# Refining a minibinder against a SpoIIAA-like protein

The surface that this binder covers on its target, a SpoIIAA-like protein from Maricaulis, is a largely hydrophobic helix face, flanked by glutamates and bordered by a loop and a neighboring helix. The binder, 64 residues long, lays two helices across it. All structures and binding effects described here, however plausible, are computed predictions rather than measurements.

Target sequence: MEFEFEPENRLCIYRISGQVTTDLLMATFARARAHEGWSDHYDFMTILTRASLSAMPGPAMTELQTRMAKADPVKSGPRRRAAIVCNDELSHAMLAFWEATAGQRLTTEERVFETERDARAWLAEAP

Starting binder sequence: MSKKYKKNLRLAKRMSKIYKDTPDDLRIAVIAMMNKYGLKDEKERSLIKETVEKLLEEYEKEKQ

This is the structural model for those sequences.
């Protein structure tokens, strides 16, 4: 799992493949937050490529949301957007749970897209 | 049955295996999926929910 920044787009990008677990995601997020290029004002785009969510049923997703909220509690400024890009049909269906539940725990607006193009279009929209 | 019904049913069955130990989360996930994939027909939605409940009963019996 890797991360990169696009400062011109105020964007932090995560690239995730293989078996997804809460601990692996949290470790990746912590590395990005500690990096010199990090900004609290960046939106997020998470791209799943050949990733499996079979280890992420509801309790794992809600645990992840709770841990994310504690680790990155930005409370001021415009609401940040977090796009998740996933074209795998089963994973996309499971991420409907994430979309439906994330607002209870996270300050970001969370949306799931089939393509990077659609995610970027949404991230570029004016508030 | 519609194309949307068949797709949502197939996915609901696969999700039931993954969520078999967390039935309340499965129920939330199935409703969220049907909304996201635009399955609006109430009879078709009810049939999917019934199938999910039957699968949950079957998985519960397997634990006994």
């Amino acid at each position: 799992m890797e991360f990169e920044f696009e400062p011109e787009n105020r964007l932090c990008i995560y690239r995730i493949s293989g078996q997804v677990t809460t601990d692996l995601l949290m470790a990746t997020f912590a590395r990005a937050r500690a990096h010199e290029g990090w900004s609290d004002h960046y939106d997020f785009m998470t791209i799943l490529t050949r990733a499996s969510l079979s280890a992420m049923p509801g309790p794992a997703m809600t645990e992840l949301q709770t841990r994310m909220a504690k680790a990155d509690p930005v409370k001021s400024g415009p609401r940040r957007r977090a796009a998740i890009v996933c074209n795998d049909e089963l994973s996309h269906a499971m991420l409907a749970f994430w979309e439906a539940t994330a607002g209870q725990r996270l300050t970001t607006e969370e949306r799931v897209f089939e393509t990077e193009r659609d995610a970027r279009a949404w991230l570029a929209e004016a508030p | 049955m519609s194309k949307k019904y068949k797709k949502n049913l197939r996915l609901a069955k696969r999700m039931s295996k993954i969520y078999k130990d967390t039935p309340d989360d499965l129920r939330i996930a199935v409703i969220a999926m049907m909304n996201k994939y635009g399955l609006k027909d109430e009879k078709e939605r009810s049939l999917i929910k019934e199938t999910v409940e039957k699968l949950l009963e079957e998985y519960e019996k397997e634990k006994q």

Binder helix 1 runs from target Glu89 past Leu90, Ala93 and Met94 to Pro57, while helix 2 covers target Phe97, Ala96 and His92. Each candidate is compared with the parent sequence, the best design so far. Changes always refer to the binder.

## Both helices and the connecting loop

The first candidate is R10Q/Y19M/A29L. In helix 1, Arg10 forms a salt bridge with target Glu89, and Tyr19 rests on target Pro57 and Met94. In helix 2, Ala29 touches target Phe97. For this variant, the predicted binding affinity declines sharply, and no reliable complex emerges. Losing a charge pair, removing a ring and enlarging a small contact residue could each contribute, but their effects cannot be separated here.

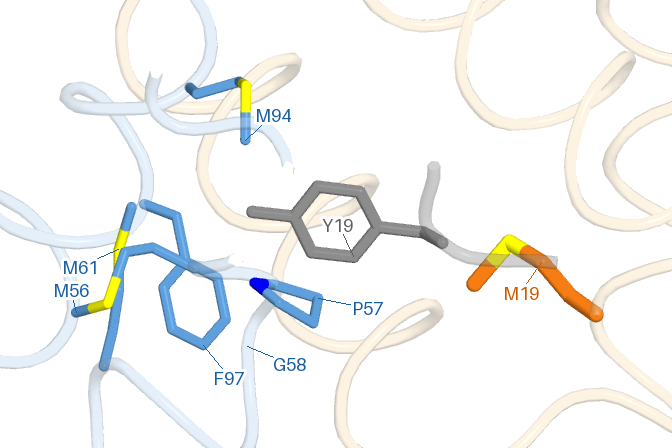
Y19M overlaid on the parent complex near target Pro57, Met94 and Phe97, with the old side chain gray, the new one orange and target residues blue. Here and below, any dashes link polar atoms that lie close in one sampled model; only those that persist from model to model count as bonds in the text.

Next comes L11R/D25I/K36M. Leu11 in helix 1 contacts target Glu89 and Leu90, and Asp25 in helix 2 contacts target Gly58 and Phe97. Further along helix 2, Lys36 lies against target His92 and Val112, pairs with Glu99 and hydrogen-bonds to the Val112 backbone. According to the structural model, L11R/D25I/K36M greatly decreases binding to the target. The binder's placement becomes uncertain, and with three charges altered at once, no single change can be blamed.

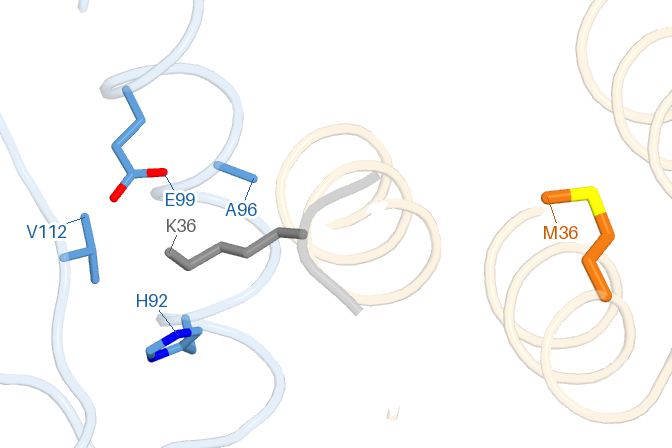
K36M overlaid on the parent complex beside target His92, Ala96, Glu99 and Val112.

In T22S/N35D/Y37S, the loop residue Thr22 starts out against target Pro59. In helix 2, Asn35 has no lasting target contact, and Tyr37 leans on target His92 and Ala93. The short version for this candidate: better predicted binding. Ser22 keeps the proline contact, while neither Asp35 nor Ser37 steadily touches the target. Binder Leu11 now reaches target Ala93, Ile18 reaches Ser54, and Asp25 reaches Pro59, although Lys36 gives up His92 and its backbone hydrogen bond. Removing the bulky tyrosine may let the helices settle differently, but the credit belongs to the set. All three changes enter the parent sequence.

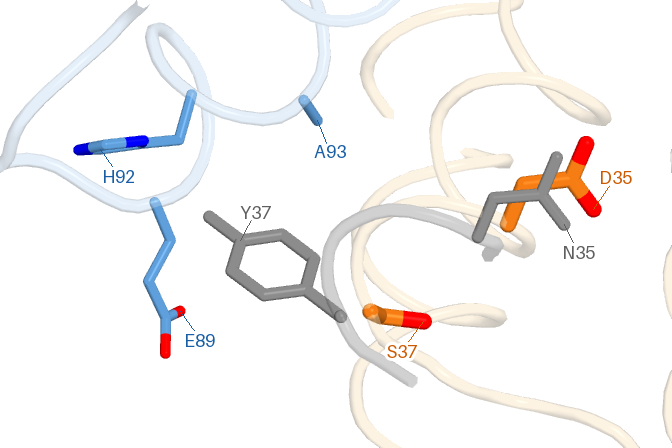
Y37S and N35D, shown with target Glu89, His92 and Ala93.

## The patch around target Phe97

A29I replaces the helix 2 methyl group that meets target Phe97 with a larger, branched side chain. The predicted call is that it strongly reduces binding. Ile29 still touches Phe97, but the contacts of helix 1 shift: Leu11 loses target Ala93, Ile18 loses Met94, and Tyr19 trades Gly58 for Met94. The extra bulk probably disturbs the fit of both helices.

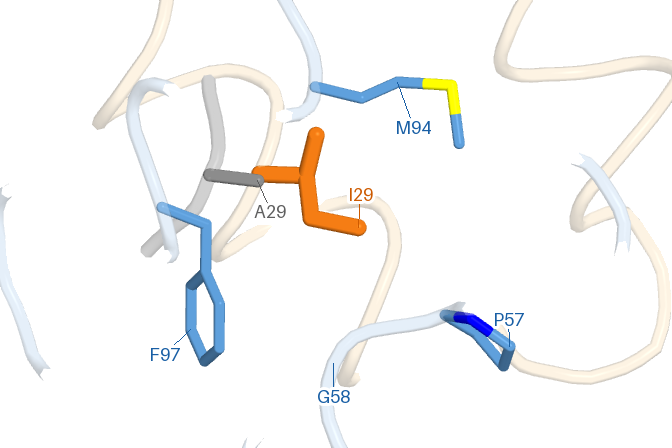
A29I among target Pro57, Gly58, Met94 and Phe97.

A29V puts a smaller branched residue in place of the same alanine, opposite target Phe97. This variant's computed affinity for the target drops steeply. Val29 touches both Met94 and Phe97 on the target, while binder Ile18 loses Ser54. An added hydrophobic contact need not help, and even two more carbons seem too many here.

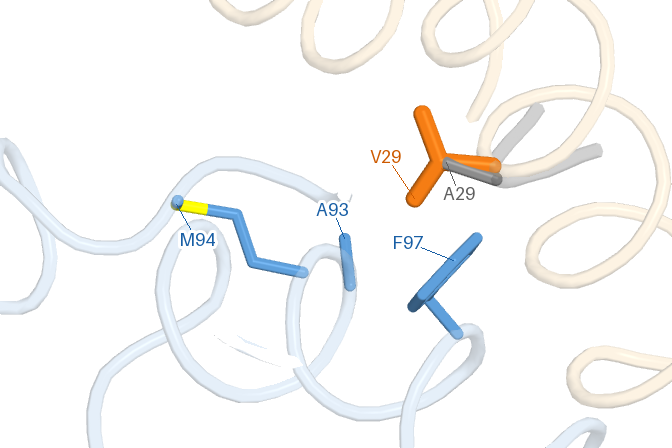
A29V next to target Ala93, Met94 and Phe97.

A29E offers target Phe97 a flexible, charged neighbor instead of Ala29. The predicted outcome is a large loss of binding to the target. Glu29 keeps the contact, but binder Asp25 loses Phe97 and Leu11 loses Ala93. Burying a carboxylate is generally costly, yet the explanation that also fits isoleucine and valine is a lack of room.

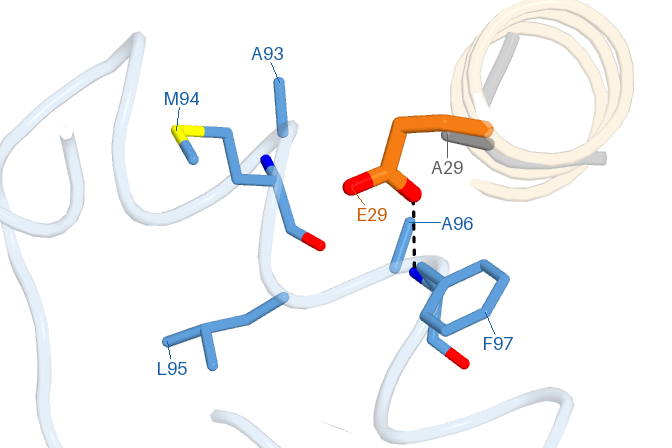
A29E beside the target helix from Ala93 to Phe97.

Y19V removes the helix 1 ring that, in the current parent, lies on target Pro57 and Gly58. For this variant, the modelled binding affinity declines markedly. Val19 touches target Gly58 and Phe97, and the binder shifts position. Its Met15 gains target Ala96 and Phe97 and its Asp21 gains Pro59, but Lys7 and Leu11 leave Glu89, breaking the Lys7 salt bridge. A short side chain may be unable to fill this space unless the whole binder moves.

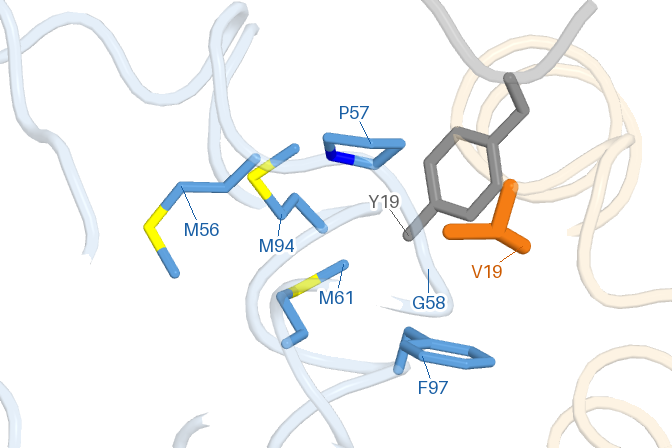
Y19V with target Pro57, Gly58, Met94 and Phe97.

## The flanks at target Glu89 and Glu99

L11Y places an aromatic ring in helix 1, where leucine touches target Glu89, Leu90 and Ala93. According to the structural model, L11Y severely decreases binding to the target. No dependable arrangement of the two proteins is found, so the new contacts are unknown. A long, rigid ring may fit poorly where leucine sits close against the target helix.

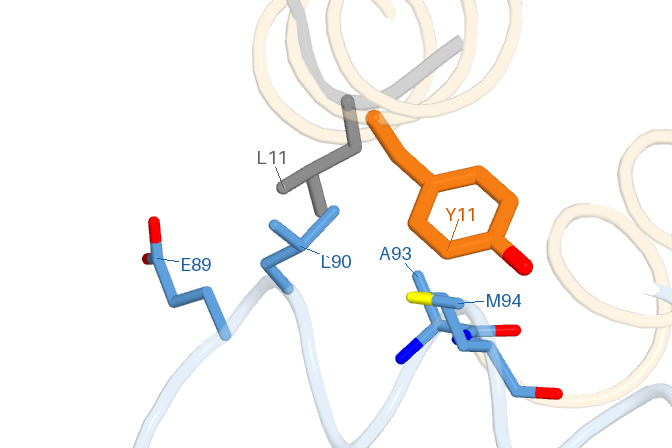
L11Y overlaid on the parent complex near target Glu89, Leu90 and Ala93.

K36M is now tried by itself. In the current parent, Lys36 of helix 2 touches target Ala96 and forms a salt bridge with Glu99. The short version for K36M: it is predicted to improve binding. Met36 gives up the charge pair but nestles against target His92, Ala96, Glu99 and Val112. Exposed salt bridges often contribute little because water competes for both charges, so broader nonpolar contact plausibly outweighs the loss. K36M joins the parent sequence. This also points to L11R or D25I as the trouble in the earlier triple change, although that candidate had a different parent.

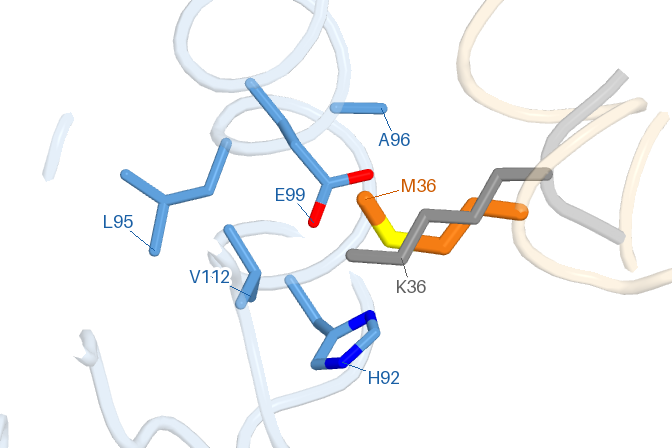
K36M surrounded by target His92, Leu95, Ala96, Glu99 and Val112.

## The stretch from target Met94 to Ala100

Y19F removes only the hydroxyl from the helix 1 tyrosine that contacts target Pro57 and Gly58. The prediction is that it enhances binding. Phe19 keeps both contacts and adds target Met94 and Phe97, linking the two sides of the site. The likely reason is that the ring supplies the bulk that valine lacks, while shedding the polar tip lets it settle among hydrophobic neighbors. Y19F is carried forward in the parent sequence.

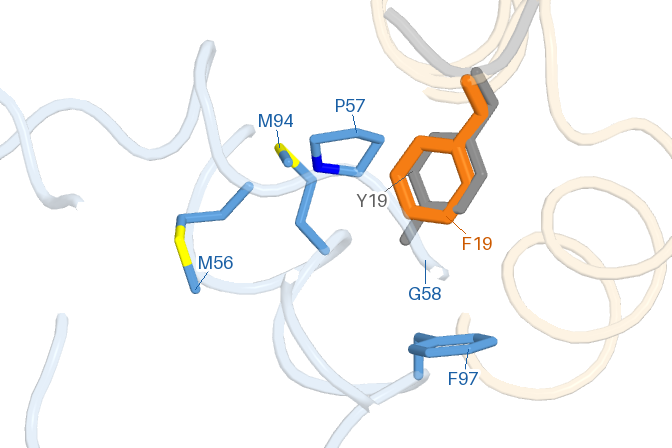
Y19F between target Pro57 and Gly58 on one side and Met94 and Phe97 on the other.

A29L, earlier part of a triple change, now alone replaces the helix 2 alanine facing target Phe97. The variant's expected affinity for the target falls substantially, and the model cannot place the binder with confidence. Leucine suits helices well, so the poor helix propensity of a residue like valine cannot be the whole story. Crowding remains the simplest reading of all four substitutions here.

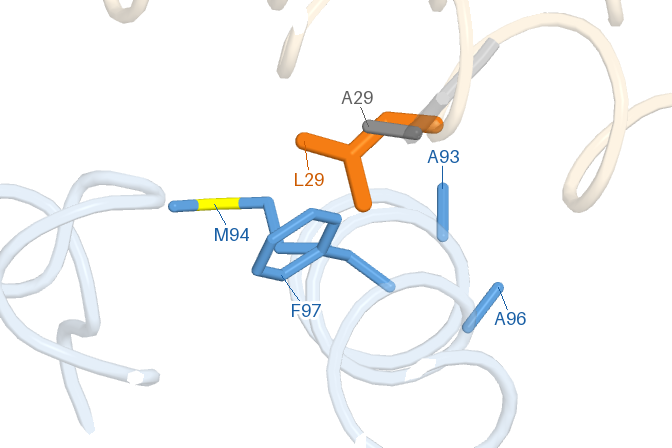
A29L overlaid on the parent complex beside target Ala93, Met94, Ala96 and Phe97.

A32P changes the alanine one turn further along helix 2, which rests on target Ala96. The computed outcome is a major loss of binding to the target. Pro32 retains Ala96 and adds target Ala100, so the contacts do not explain the result. Proline lacks the backbone NH needed for helical hydrogen bonding and probably strains helix 2.

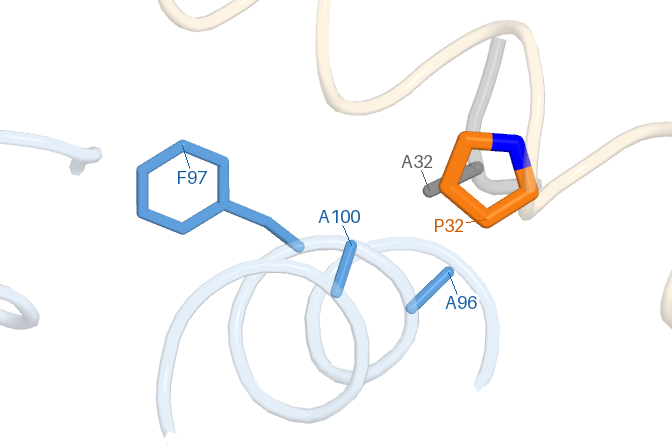
A32P facing target Ala96, Phe97 and Ala100.

## Helix 1 and its neighbors in helix 2

L11I/I18F/I28A alters three hydrophobic contacts. Leu11 meets target Glu89, Leu90 and Ala93, Ile18 meets Ser54, Pro57 and Met94, and Ile28 in helix 2 meets Phe97. For this variant, the predicted binding affinity declines heavily, with no trustworthy complex to inspect. All three positions stay nonpolar, which suggests that shape matters as well as hydrophobicity, though the responsible change is unknown.

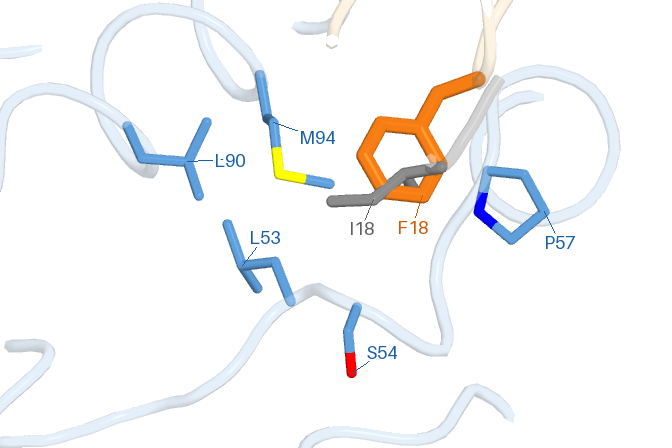
I18F overlaid on the parent complex near target Leu53, Ser54, Pro57, Leu90 and Met94.

M15F/M33W/M36N replaces three methionines. Met15 in helix 1 touches target Ala93 and Met94. In helix 2, Met33 touches Ala93, and Met36 covers His92, Ala96, Glu99 and Val112. According to the structural model, this candidate decreases binding to the target. Phe15 and Trp33 each touch only Ala93, and Asn36 exchanges methionine's packing for a hydrogen bond to Glu99. The lost nonpolar contact is a plausible cause, but it cannot be pinned on one position.

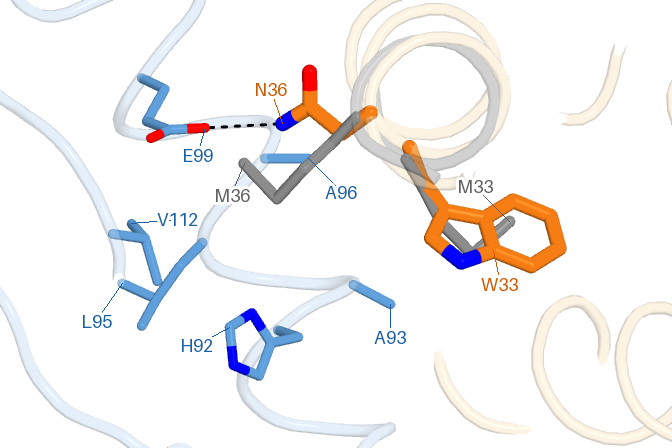
M36N and M33W, shown with target His92, Ala93, Ala96, Glu99 and Val112.

M15Y alone changes the helix 1 methionine lying across target Ala93 and Met94. The short version for M15Y: much worse predicted binding. The modelling yields no convincing binding position. As the phenylalanine candidate also hints, a rigid ring may be unable to follow this surface as flexible methionine does, and tyrosine brings a hydroxyl to accommodate too.

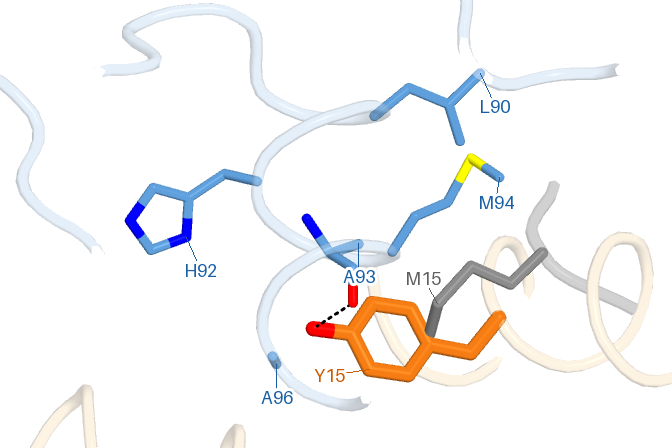
M15Y overlaid on the parent complex near target Leu90, Ala93 and Met94.

L11H/D25G/I28A involves Leu11, against target Glu89, Leu90 and Ala93, and two helix 2 residues: Asp25, against target Gly58 and Phe97, and Ile28, also against Phe97. The predicted call is that it drastically reduces binding. How this binder would sit is unresolved. Trimming two side chains could uncover Phe97, glycine could loosen the helix, and histidine is a polar substitute for leucine. Any of these might contribute.

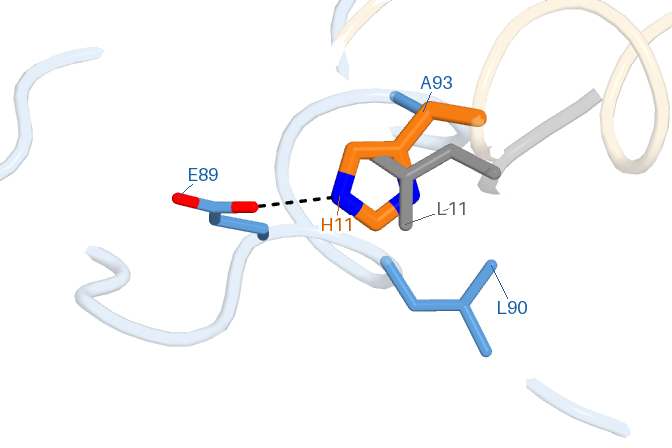
L11H overlaid on the parent complex beside target Glu89, Leu90 and Ala93.

F19V shortens the helix 1 side chain that spans target Pro57, Gly58, Met94 and Phe97. This variant's modelled affinity for the target decreases greatly, and no well-defined complex results. Valine has now fared badly in place of both tyrosine and phenylalanine, supporting the inference that this space needs a large side chain.

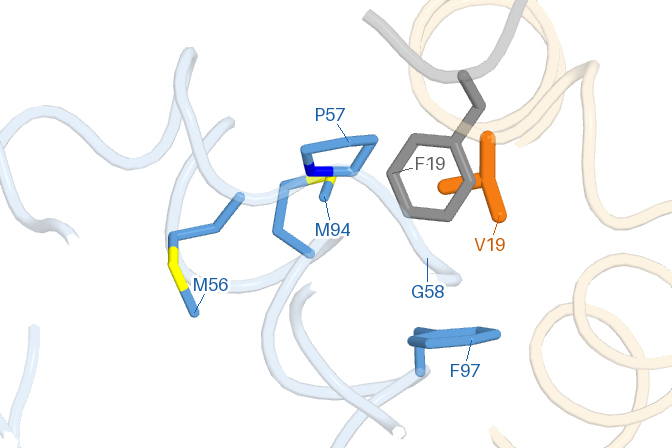
F19V overlaid on the parent complex among target Pro57, Gly58, Met94 and Phe97.

## The resulting complex

The best design carries Y19F/T22S/N35D/K36M/Y37S. It is predicted to bind far better than the starting design, and its interface is modelled with confidence.

Final binder sequence: MSKKYKKNLRLAKRMSKIFKDSPDDLRIAVIAMMDMSGLKDEKERSLIKETVEKLLEEYEKEKQ

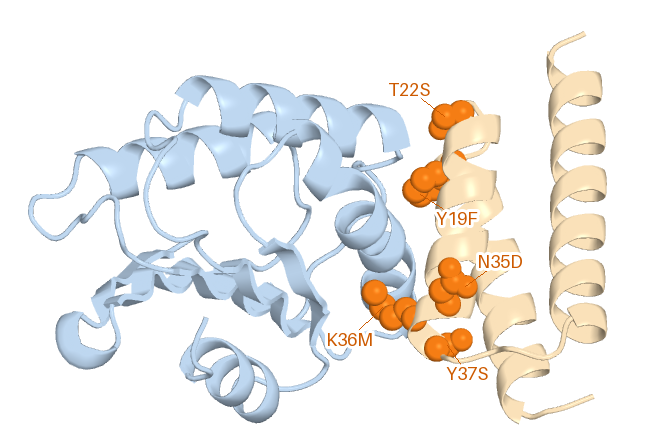
The whole final complex, with the target pale blue, the binder pale orange and the side chains that differ from the start as orange spheres.

## What this target wants from a binder

The predictions favor a closely fitted hydrophobic center over target Ala93, Met94, Ala96 and Phe97. They prefer phenylalanine at binder position 19, reaching from Pro57 to Phe97, and methionine at 36, covering the patch between His92 and Val112. Alanine is favored at 29, where every larger residue tried fares far worse, and over proline at 32.

Leu11 and Met15 are preferred to tyrosine along the target helix. Binder Ile18, Asp25, Ile28 and Met33 complete the packing, while Lys7 and Arg10 pair with target Glu89 and Arg14 rests on Leu90, though none of these is tested alone. Ser22, Asp35 and Ser37 are favored as a group.

The predictions argue against added bulk at positions 11, 15 and 29, a short side chain at 19, and proline at 32. On this surface, a new contact appears to help only when both helices can still sit comfortably against the target.